Scientist: The site on this target is awkward. It is mostly helix surface, where greasy and aromatic side chains sit among acids and lysines. A binder has to cover the grease without stranding those charges. The target is a DUF2487 family protein from Ignavibacteriota, perhaps one domain of it, and the binder is a nanobody.

Target sequence: MFEYPQTPLWKKLGIKEESVLMLVNPPENFIIDLGELPVGVSIQDNNAEFYDIAILFVENLDQLYEQFPSLTALIKPKNRLWVAWYKQSANIPTDVKFEKVQPLGLAEGLTDNKICALNNIWTALQFVIPVAKRKNYR

Starting nanobody, the first reference: DVQLQESGGGLVQAGGSLRLSCAASGSISSMIAIGWWRQAPGKEREFVARIVLVTNIKLADSVKGRFTISIDSAENTLALQMNRLKPEDTAVYYCFALKDKLYWGQGTQVTVSS

Here is the predicted structure of the unmutated complex.
């Protein structure tokens, strides 16, 4: 007996065949949560020089403010940059919330595109280069 | 609440230079981010440049090599040095600051004639 299909997490995140996925500060079990990835996906840390999709996990605002700008410096027109923080329902102490993450993305010249629960503990907000400005990027 | 006031706009011929300043009511060095957006007639606002955590600079590709952004901590001002100006740089330039939320200035007009 089959349950109705659910959209896999990797698809919600925008991961595709051959994607370069950059994970910064990932939770220990996050790779398991992604499940079976499309053919050719490679996983990199923040030492890589580029990404198709990046996910920055932050436990506090200091991590967010220190690490987010280095990822935005690498962003290209088709890239997806996620920032992940603890859901309120997880009851884990944090000073990170949507009202801190979203304005920082705007200050970096990006726009938020969508929000996604990653699991019971983490939620994430996707940032992209605005469509109107993509012609001016290399 | 943070209040921002731009100055230094004006009319300049192509190839010329202008320096914009932004005065802030609070300490600029305490802002998470501070920078410039611009809006040309009939167009959406576009990112120009910003500084995060006092030292991390980002410039839009369209202005790299021509514009420089800096903080003068002693004067508590943000500056935008604009060199080799083009008619396409004609816009209202807005200062912004991120503290508890995003704050915007009233804007200063820059007009670049050919």
């Amino acid at each position: 007996m089959f349950e109705y299909p659910q959209t896999p997490l990797w698809k919600k995140l925008g991961i595709k065949e051959e994607s370069v996925l950059m994970l910064v500060n990932p939770p220990e079990n996050f790779i398991i949560d992604l499940g079976e990835l499309p053919v050719g996906v490679s996983i990199q840390d923040n030492n890589a020089e580029f990404y198709d999709i990046a996910i920055l996990f932050v436990e506090n605002l200091d991590q967010l403010y220190e690490q987010f700008p280095s990822l935005t410096a690498l962003i290209k027109p088709k890239n997806r940059l996620w920032v992940a923080w603890y859901k309120q329902s997880a009851n884990i102490p944090t000073d990170v919330k949507f009202e801190k993450v979203q304005p920082l993305g705007l200050a970096e010249g990006l726009t938020d595109n969508k929000i996604c629960a990653l699991n019971n503990i983490w939620t994430a907000l996707q940032f992209v280069i605005p469509v109107a400005k993509r012609k001016n990027y290399r | 609440d943070v209040q921002l006031q731009e100055s230094g706009g004006g009319l300049v011929q192509a190839g010329g230079s202008l320096r914009l300043s932004c005065a802030a009511s609070g300490s600029i060095s305490s802002m998470i981010a501070i920078g410039w957006w611009r809006q040309a007639p009939g167009k959406e606002r576009e990112f120009v440049a910003r500084i995060v955590l006092v030292t991390n600079i980002k410039l839009a590709d369209s202005v790299k090599g021509r514009f420089t952004i800096s903080i003068d901590s002693a004067e508590n001002t943000l500056a935008l040095q604009m060199n080799r100006l083009k008619p396409e740089d004609t816009a209202v330039y807005y200062c912004f600051a991120l503290k508890d939320k995003l704050y915007w200035g009233q804007g200063t007009q820059v007009t670049v004639s050919s």

Colleague: Residues are numbered sequentially along each chain, not by an antibody scheme. The binding effects we discuss are plausible, but they and the structures behind them are computed predictions, not measurements.

Scientist: Begin with CDR2 of the binder. What does the swap of lysine 58 to valine do?

Colleague: It is predicted to be very harmful, so the reference stays. In the reference, the side chain of binder Lys58 hydrogen-bonds to the backbone of target Glu108. Valine can't form that bond, which probably matters here, and the model finds no reliable placement for the mutant's residue 58.

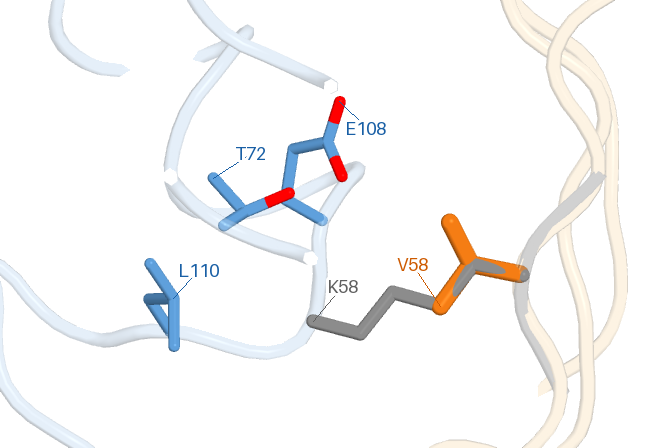
Lysine 58 to valine, laid onto the earlier design's pose, with the old side chain gray, the new one orange and target Thr72, Glu108 and Leu110 blue. These views use one predicted model apiece and draw its polar contacts as dashes; some don't hold up in repeat predictions, and the text doesn't count them.

Scientist: Next, a triple mutant of the binder: isoleucine 32 to methionine in CDR1, leucine 53 to methionine in CDR2, and aspartate 100 to serine in CDR3.

Colleague: This one is predicted to bind far worse, and the reference is unchanged. Binder Ile32 and Leu53 both pack against target Tyr65, Leu53 also reaches Glu66, and Asp100 lightly touches Lys100. None of the three new residues is placed with confidence. Methionine is greasy too, so the contacts don't explain the loss, and the swaps can't be told apart.

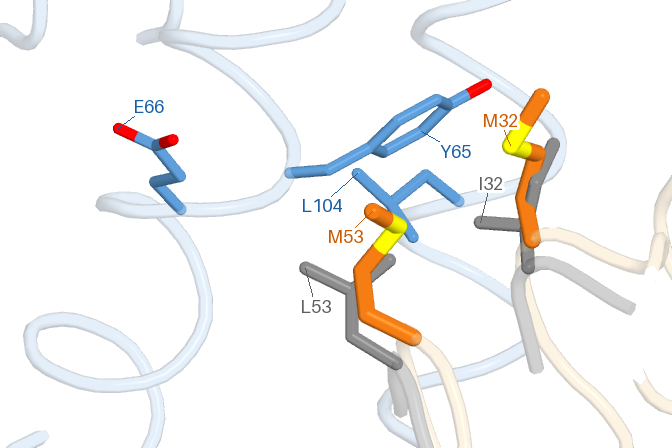
Isoleucine 32 to methionine and leucine 53 to methionine, near target Tyr65, Glu66 and Leu104.

Scientist: And leucine 102 to tryptophan, in the binder's CDR3?

Colleague: Affinity is expected to drop sharply, so this swap isn't kept. Leu102 packs on target Pro103 and Leu106. Tryptophan is greasy as well but much larger, and it may simply not fit in this background; its position can't be modelled reliably.

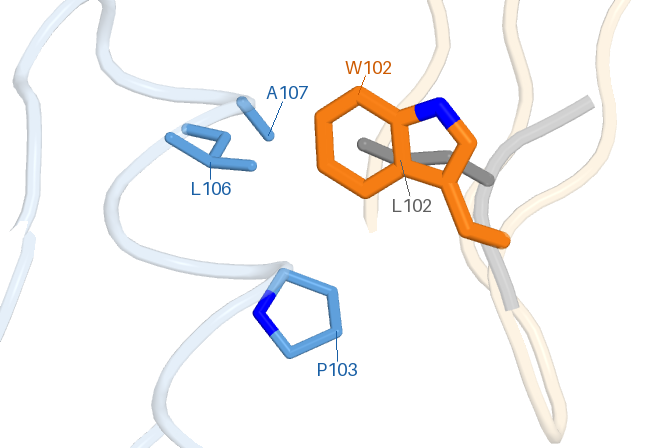
Leucine 102 to tryptophan, with target Pro103, Leu106 and Ala107.

Scientist: Now a double mutant: lysine 58 to asparagine and leucine 98 to tyrosine.

Colleague: The pair is predicted to be strongly harmful, and the reference holds. Lys58 gives up its bond to the Glu108 backbone, while Leu98, in CDR3, gives up its packing on target Pro103 and Leu104. Neither replacement settles into a trusted position. Asparagine is polar but shorter and uncharged, which may count against it, though the pair doesn't show which swap does the damage.

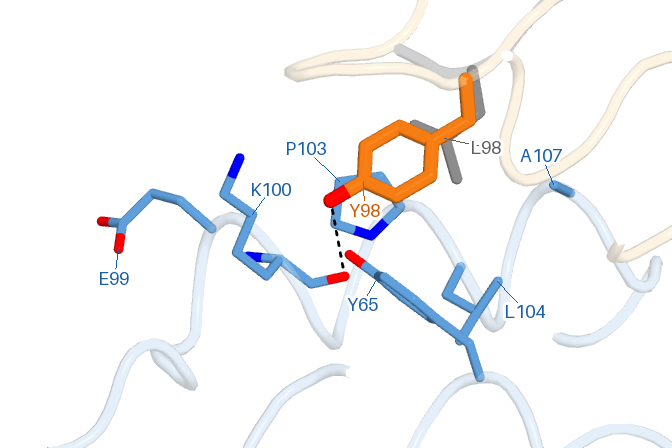
Leucine 98 to tyrosine, with target Tyr65, Glu99, Lys100, Pro103, Leu104 and Ala107.

Scientist: What about asparagine 56 to tyrosine, again in CDR2?

Colleague: It is predicted to bind far worse, leaving the reference as it was. Asn56 only grazes target Pro69, so little contact is at stake. Tyrosine's extra bulk may be poorly tolerated, but with no dependable pose for it, that is a guess.

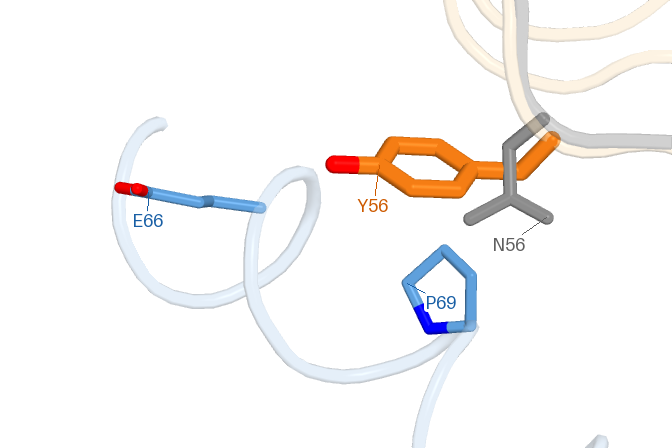
Asparagine 56 to tyrosine, with target Glu66 and Pro69.

Scientist: Valine 52 to tryptophan, also in CDR2?

Colleague: This swap is expected to enhance affinity greatly, and the mutant becomes the reference. Val52 packs only on target Pro69. Trp52 covers Tyr65, Phe68, Pro69, Leu104 and Glu108, and its side chain hydrogen-bonds to the Tyr65 backbone. A large aromatic probably suits this greasy patch. Elsewhere, binder Trp37 gains packing on Leu106 and a hydrogen bond to its backbone, and Glu44 packs on Lys133. In exchange, Leu53 and Leu98 lose most of their packing.

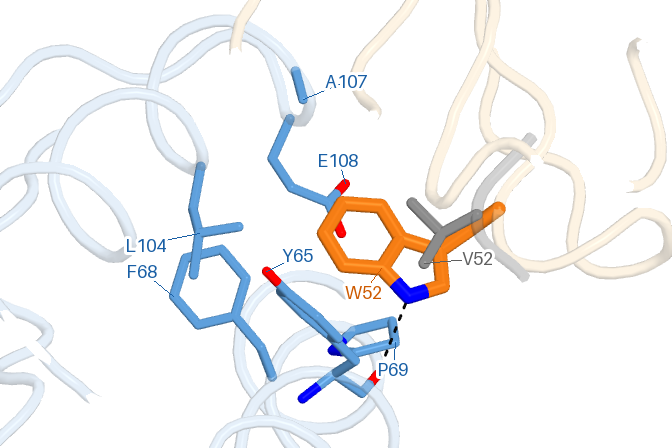
Valine 52 to tryptophan, with target Tyr65, Phe68, Pro69, Leu104, Ala107 and Glu108.

Scientist: On that new reference, take lysine 58 to serine together with aspartate 100 to serine.

Colleague: The double mutant is predicted to be very harmful and is dropped. Lys58 now makes a salt bridge with target Glu108 as well as the hydrogen bond to its backbone, and Asp100 uses its own backbone to hydrogen-bond to target Lys100. Serine carries no charge, so it can't replace the salt bridge. Neither serine is placed confidently, and the two effects can't be separated.

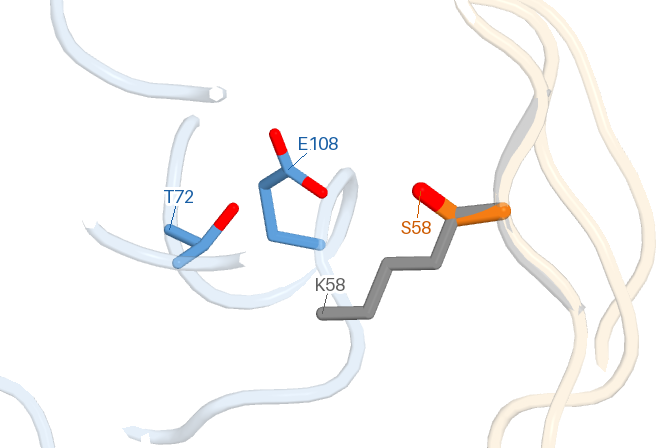
Lysine 58 to serine, laid onto the earlier design's pose, with target Thr72 and Glu108.

Scientist: Leucine 53 to isoleucine is a much smaller change. How does it fare?

Colleague: Despite that, it is predicted to bind far worse, and the reference stays. Leu53 now only brushes target Tyr65, and isoleucine is just as greasy and the same size. The contacts don't account for so large a loss; all we have is that isoleucine's pose is uncertain.

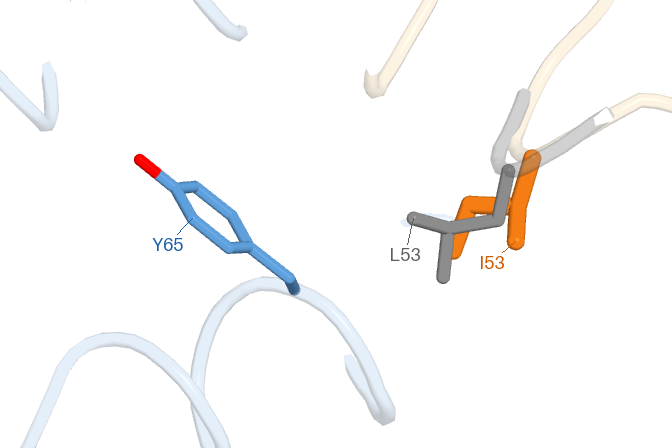
Leucine 53 to isoleucine, with target Tyr65.

Scientist: Isoleucine 32 to valine, in CDR1?

Colleague: This swap is expected to reduce affinity, plainly but not drastically, so it isn't carried forward. Val32 still packs on target Tyr65, as Ile32 does. Being smaller, it probably covers less of that ring. Binder Glu46 gains a salt bridge and packing with target Lys133, while Glu44 loses its packing there, and the exchange doesn't rescue the mutant.

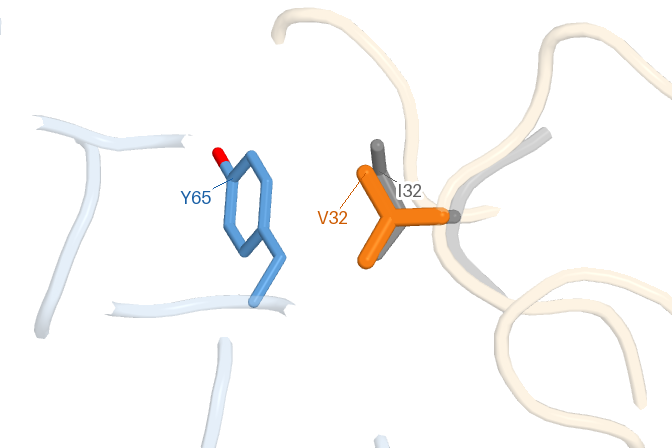
Isoleucine 32 to valine, with target Tyr65.

Scientist: Then leucine 53 to arginine with leucine 102 to phenylalanine.

Colleague: The pair is predicted to bind better, and it becomes the reference. Arg53 packs on target Tyr65, where Leu53 only brushed it. Phe102 packs on Pro103, Leu106 and Ala107, where Leu102 reached only Leu106. Binder Trp104 also gains packing on Leu106, though Trp52 loses Leu104. The wider greasy contact of phenylalanine may help, but the gain belongs to the pair.

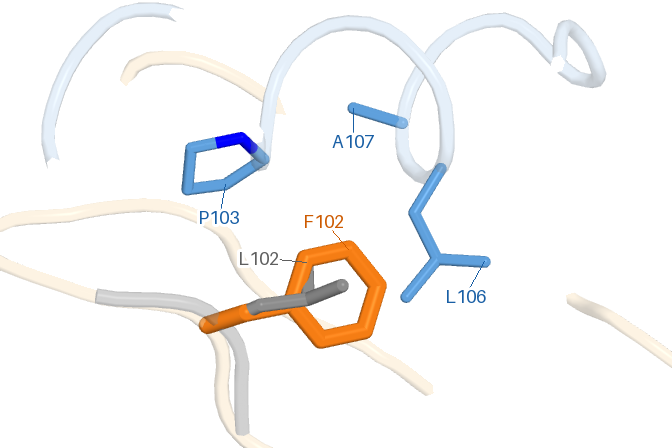
Leucine 102 to phenylalanine, with target Pro103, Leu106 and Ala107.

Scientist: Arginine 50 to serine with tryptophan 52 to tyrosine, both in CDR2?

Colleague: Together they are predicted to be severely harmful, and the reference remains. Arg50 forms a salt bridge with target Glu108, which uncharged serine can't make. Trp52 holds the Tyr65 backbone and packs on Tyr65, Phe68, Pro69 and Glu108; tyrosine is aromatic but smaller. Neither new residue has a credible pose, and the share of each swap is unknown.

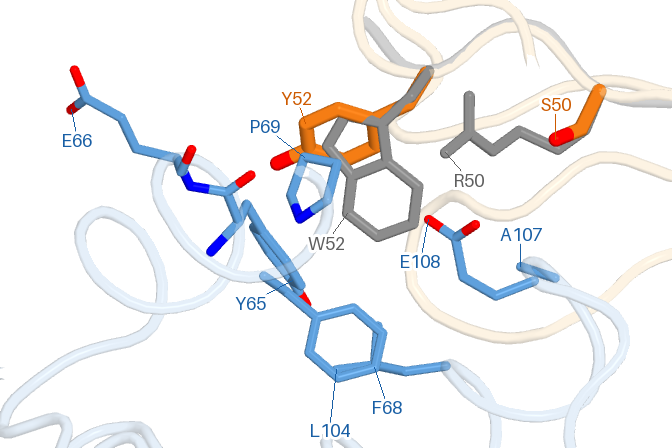
Arginine 50 to serine and tryptophan 52 to tyrosine, laid onto the earlier design's pose, with target Tyr65, Glu66, Phe68, Pro69, Leu104, Ala107 and Glu108.

Scientist: Another triple: valine 54 to glycine in CDR2, plus lysine 99 to serine and aspartate 100 to glutamate in CDR3.

Colleague: This mutant is predicted to bind better and is the new reference. The contacts don't say why. Residues 54 and 99 have no steady contact with the target before or after, and residue 100 keeps its backbone hydrogen bond to target Lys100. Glutamate does preserve the negative charge near that lysine. No single swap can claim the gain.

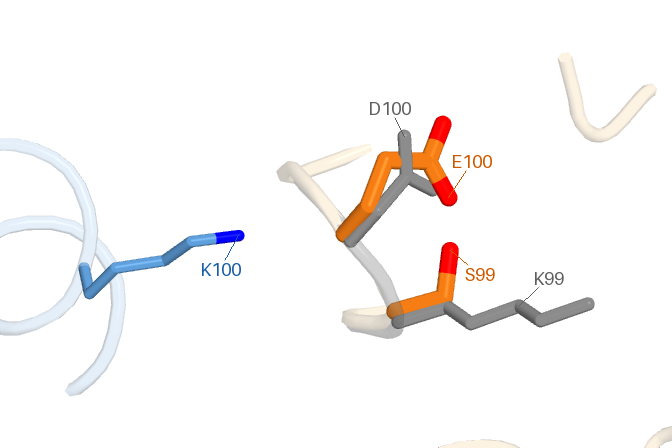
Lysine 99 to serine and aspartate 100 to glutamate, with target Lys100.

Scientist: Arginine 53 to histidine?

Colleague: It is predicted to be harmful, to a moderate degree, so Arg53 stays. Both side chains pack on target Tyr65, so the listed contact doesn't separate them. Histidine is smaller and usually less positively charged, which may be the difference.

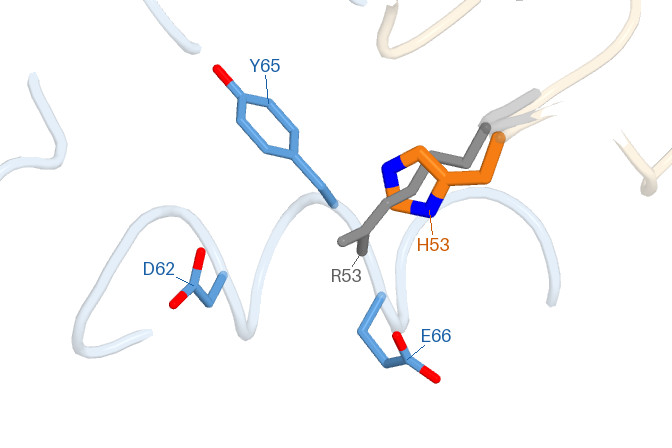
Arginine 53 to histidine, with target Asp62, Tyr65 and Glu66.

Scientist: Isoleucine 32 to leucine, arginine 50 to asparagine and leucine 98 to isoleucine, all at once?

Colleague: Affinity is expected to fall heavily, and the reference is kept. Ile32 packs on target Tyr65, Arg50 pairs with Glu108, and Leu98 lightly touches Pro103, Leu104 and Ala107. None of the replacements is confidently placed. Losing the charge at 50 is a likely contributor, since asparagine can't form a salt bridge, but the trio leaves that unproven.

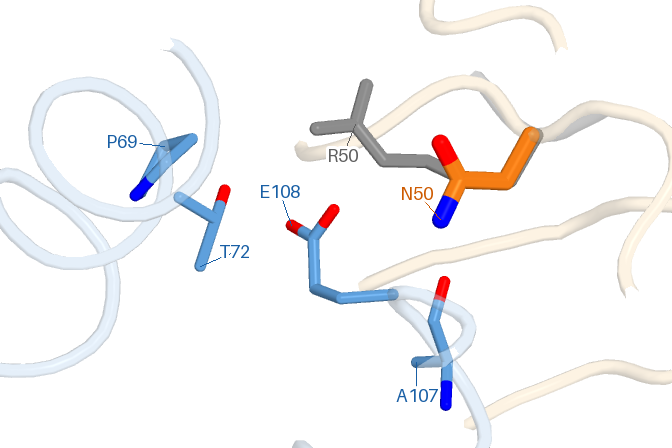
Arginine 50 to asparagine, laid onto the earlier design's pose, with target Pro69, Thr72, Ala107 and Glu108.

Scientist: And isoleucine 32 to phenylalanine?

Colleague: That swap is predicted to bind far worse, so Ile32 remains. Phe32 still packs on target Tyr65, but its neighbors change: binder Arg53 loses Tyr65, and Trp52 trades Phe68 for Leu104. The larger ring may be crowding them.

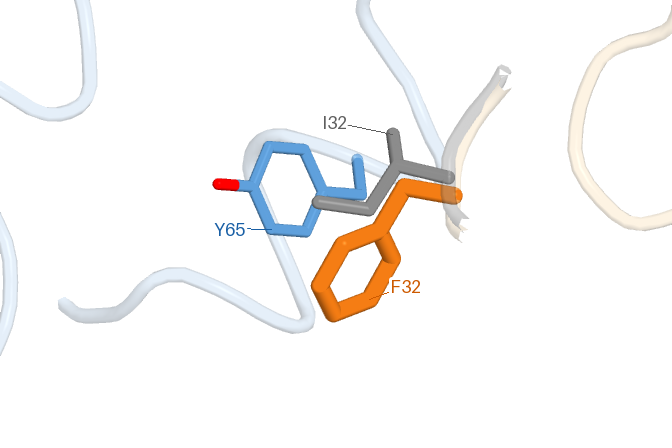
Isoleucine 32 to phenylalanine, with target Tyr65.

Scientist: So which design stands as the overall best?

Colleague: The reference set by the glycine 54, serine 99 and glutamate 100 mutant. It also carries Trp52, Arg53 and Phe102, and is predicted to bind far better than the starting nanobody.

Best design: DVQLQESGGGLVQAGGSLRLSCAASGSISSMIAIGWWRQAPGKEREFVARIWRGTNIKLADSVKGRFTISIDSAENTLALQMNRLKPEDTAVYYCFALSEKFYWGQGTQVTVSS

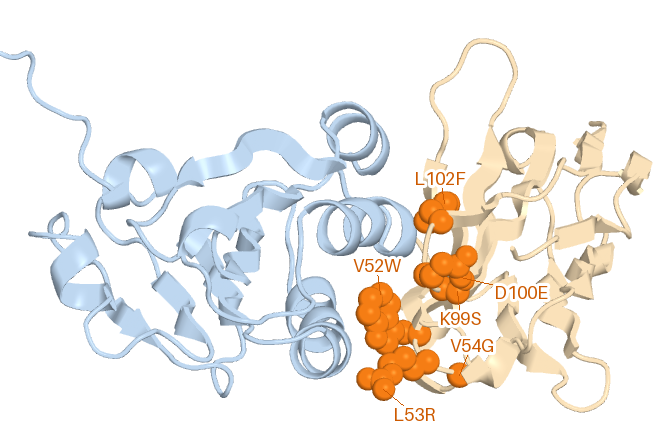
The whole final complex, with the target pale blue, the binder pale orange and the side chains that differ from the start shown as orange spheres.

Scientist: What does this target want from a binder, then?

Colleague: The predictions favor a large aromatic at binder position 52, over target Tyr65, Phe68 and Pro69. Tryptophan there is the clearest lesson, because it was swapped alone.

They also favor positive charge facing target Glu108. At position 58, lysine outdoes valine on its own, and asparagine and serine fail in combinations. Arginine 50 looks similar, though its replacements only appear alongside other swaps.

Position 32 wants a mid-sized greasy residue against Tyr65: isoleucine beats both smaller valine and larger phenylalanine. At 53, arginine is favored over histidine, but its advantage over leucine comes only from a pair.

In CDR3, phenylalanine 102 seems to suit Pro103, Leu106 and Ala107, again with credit shared; tryptophan there fails in the starting background. Near target Lys100, an acid at 100 is the safer choice, as serine appears only in losing combinations.

What to avoid is removing the charges that face Glu108, or adding bulk at 32 or 56. Even a gentle swap deserves caution: leucine 53 to isoleucine is predicted to be costly, and the contacts never explain it.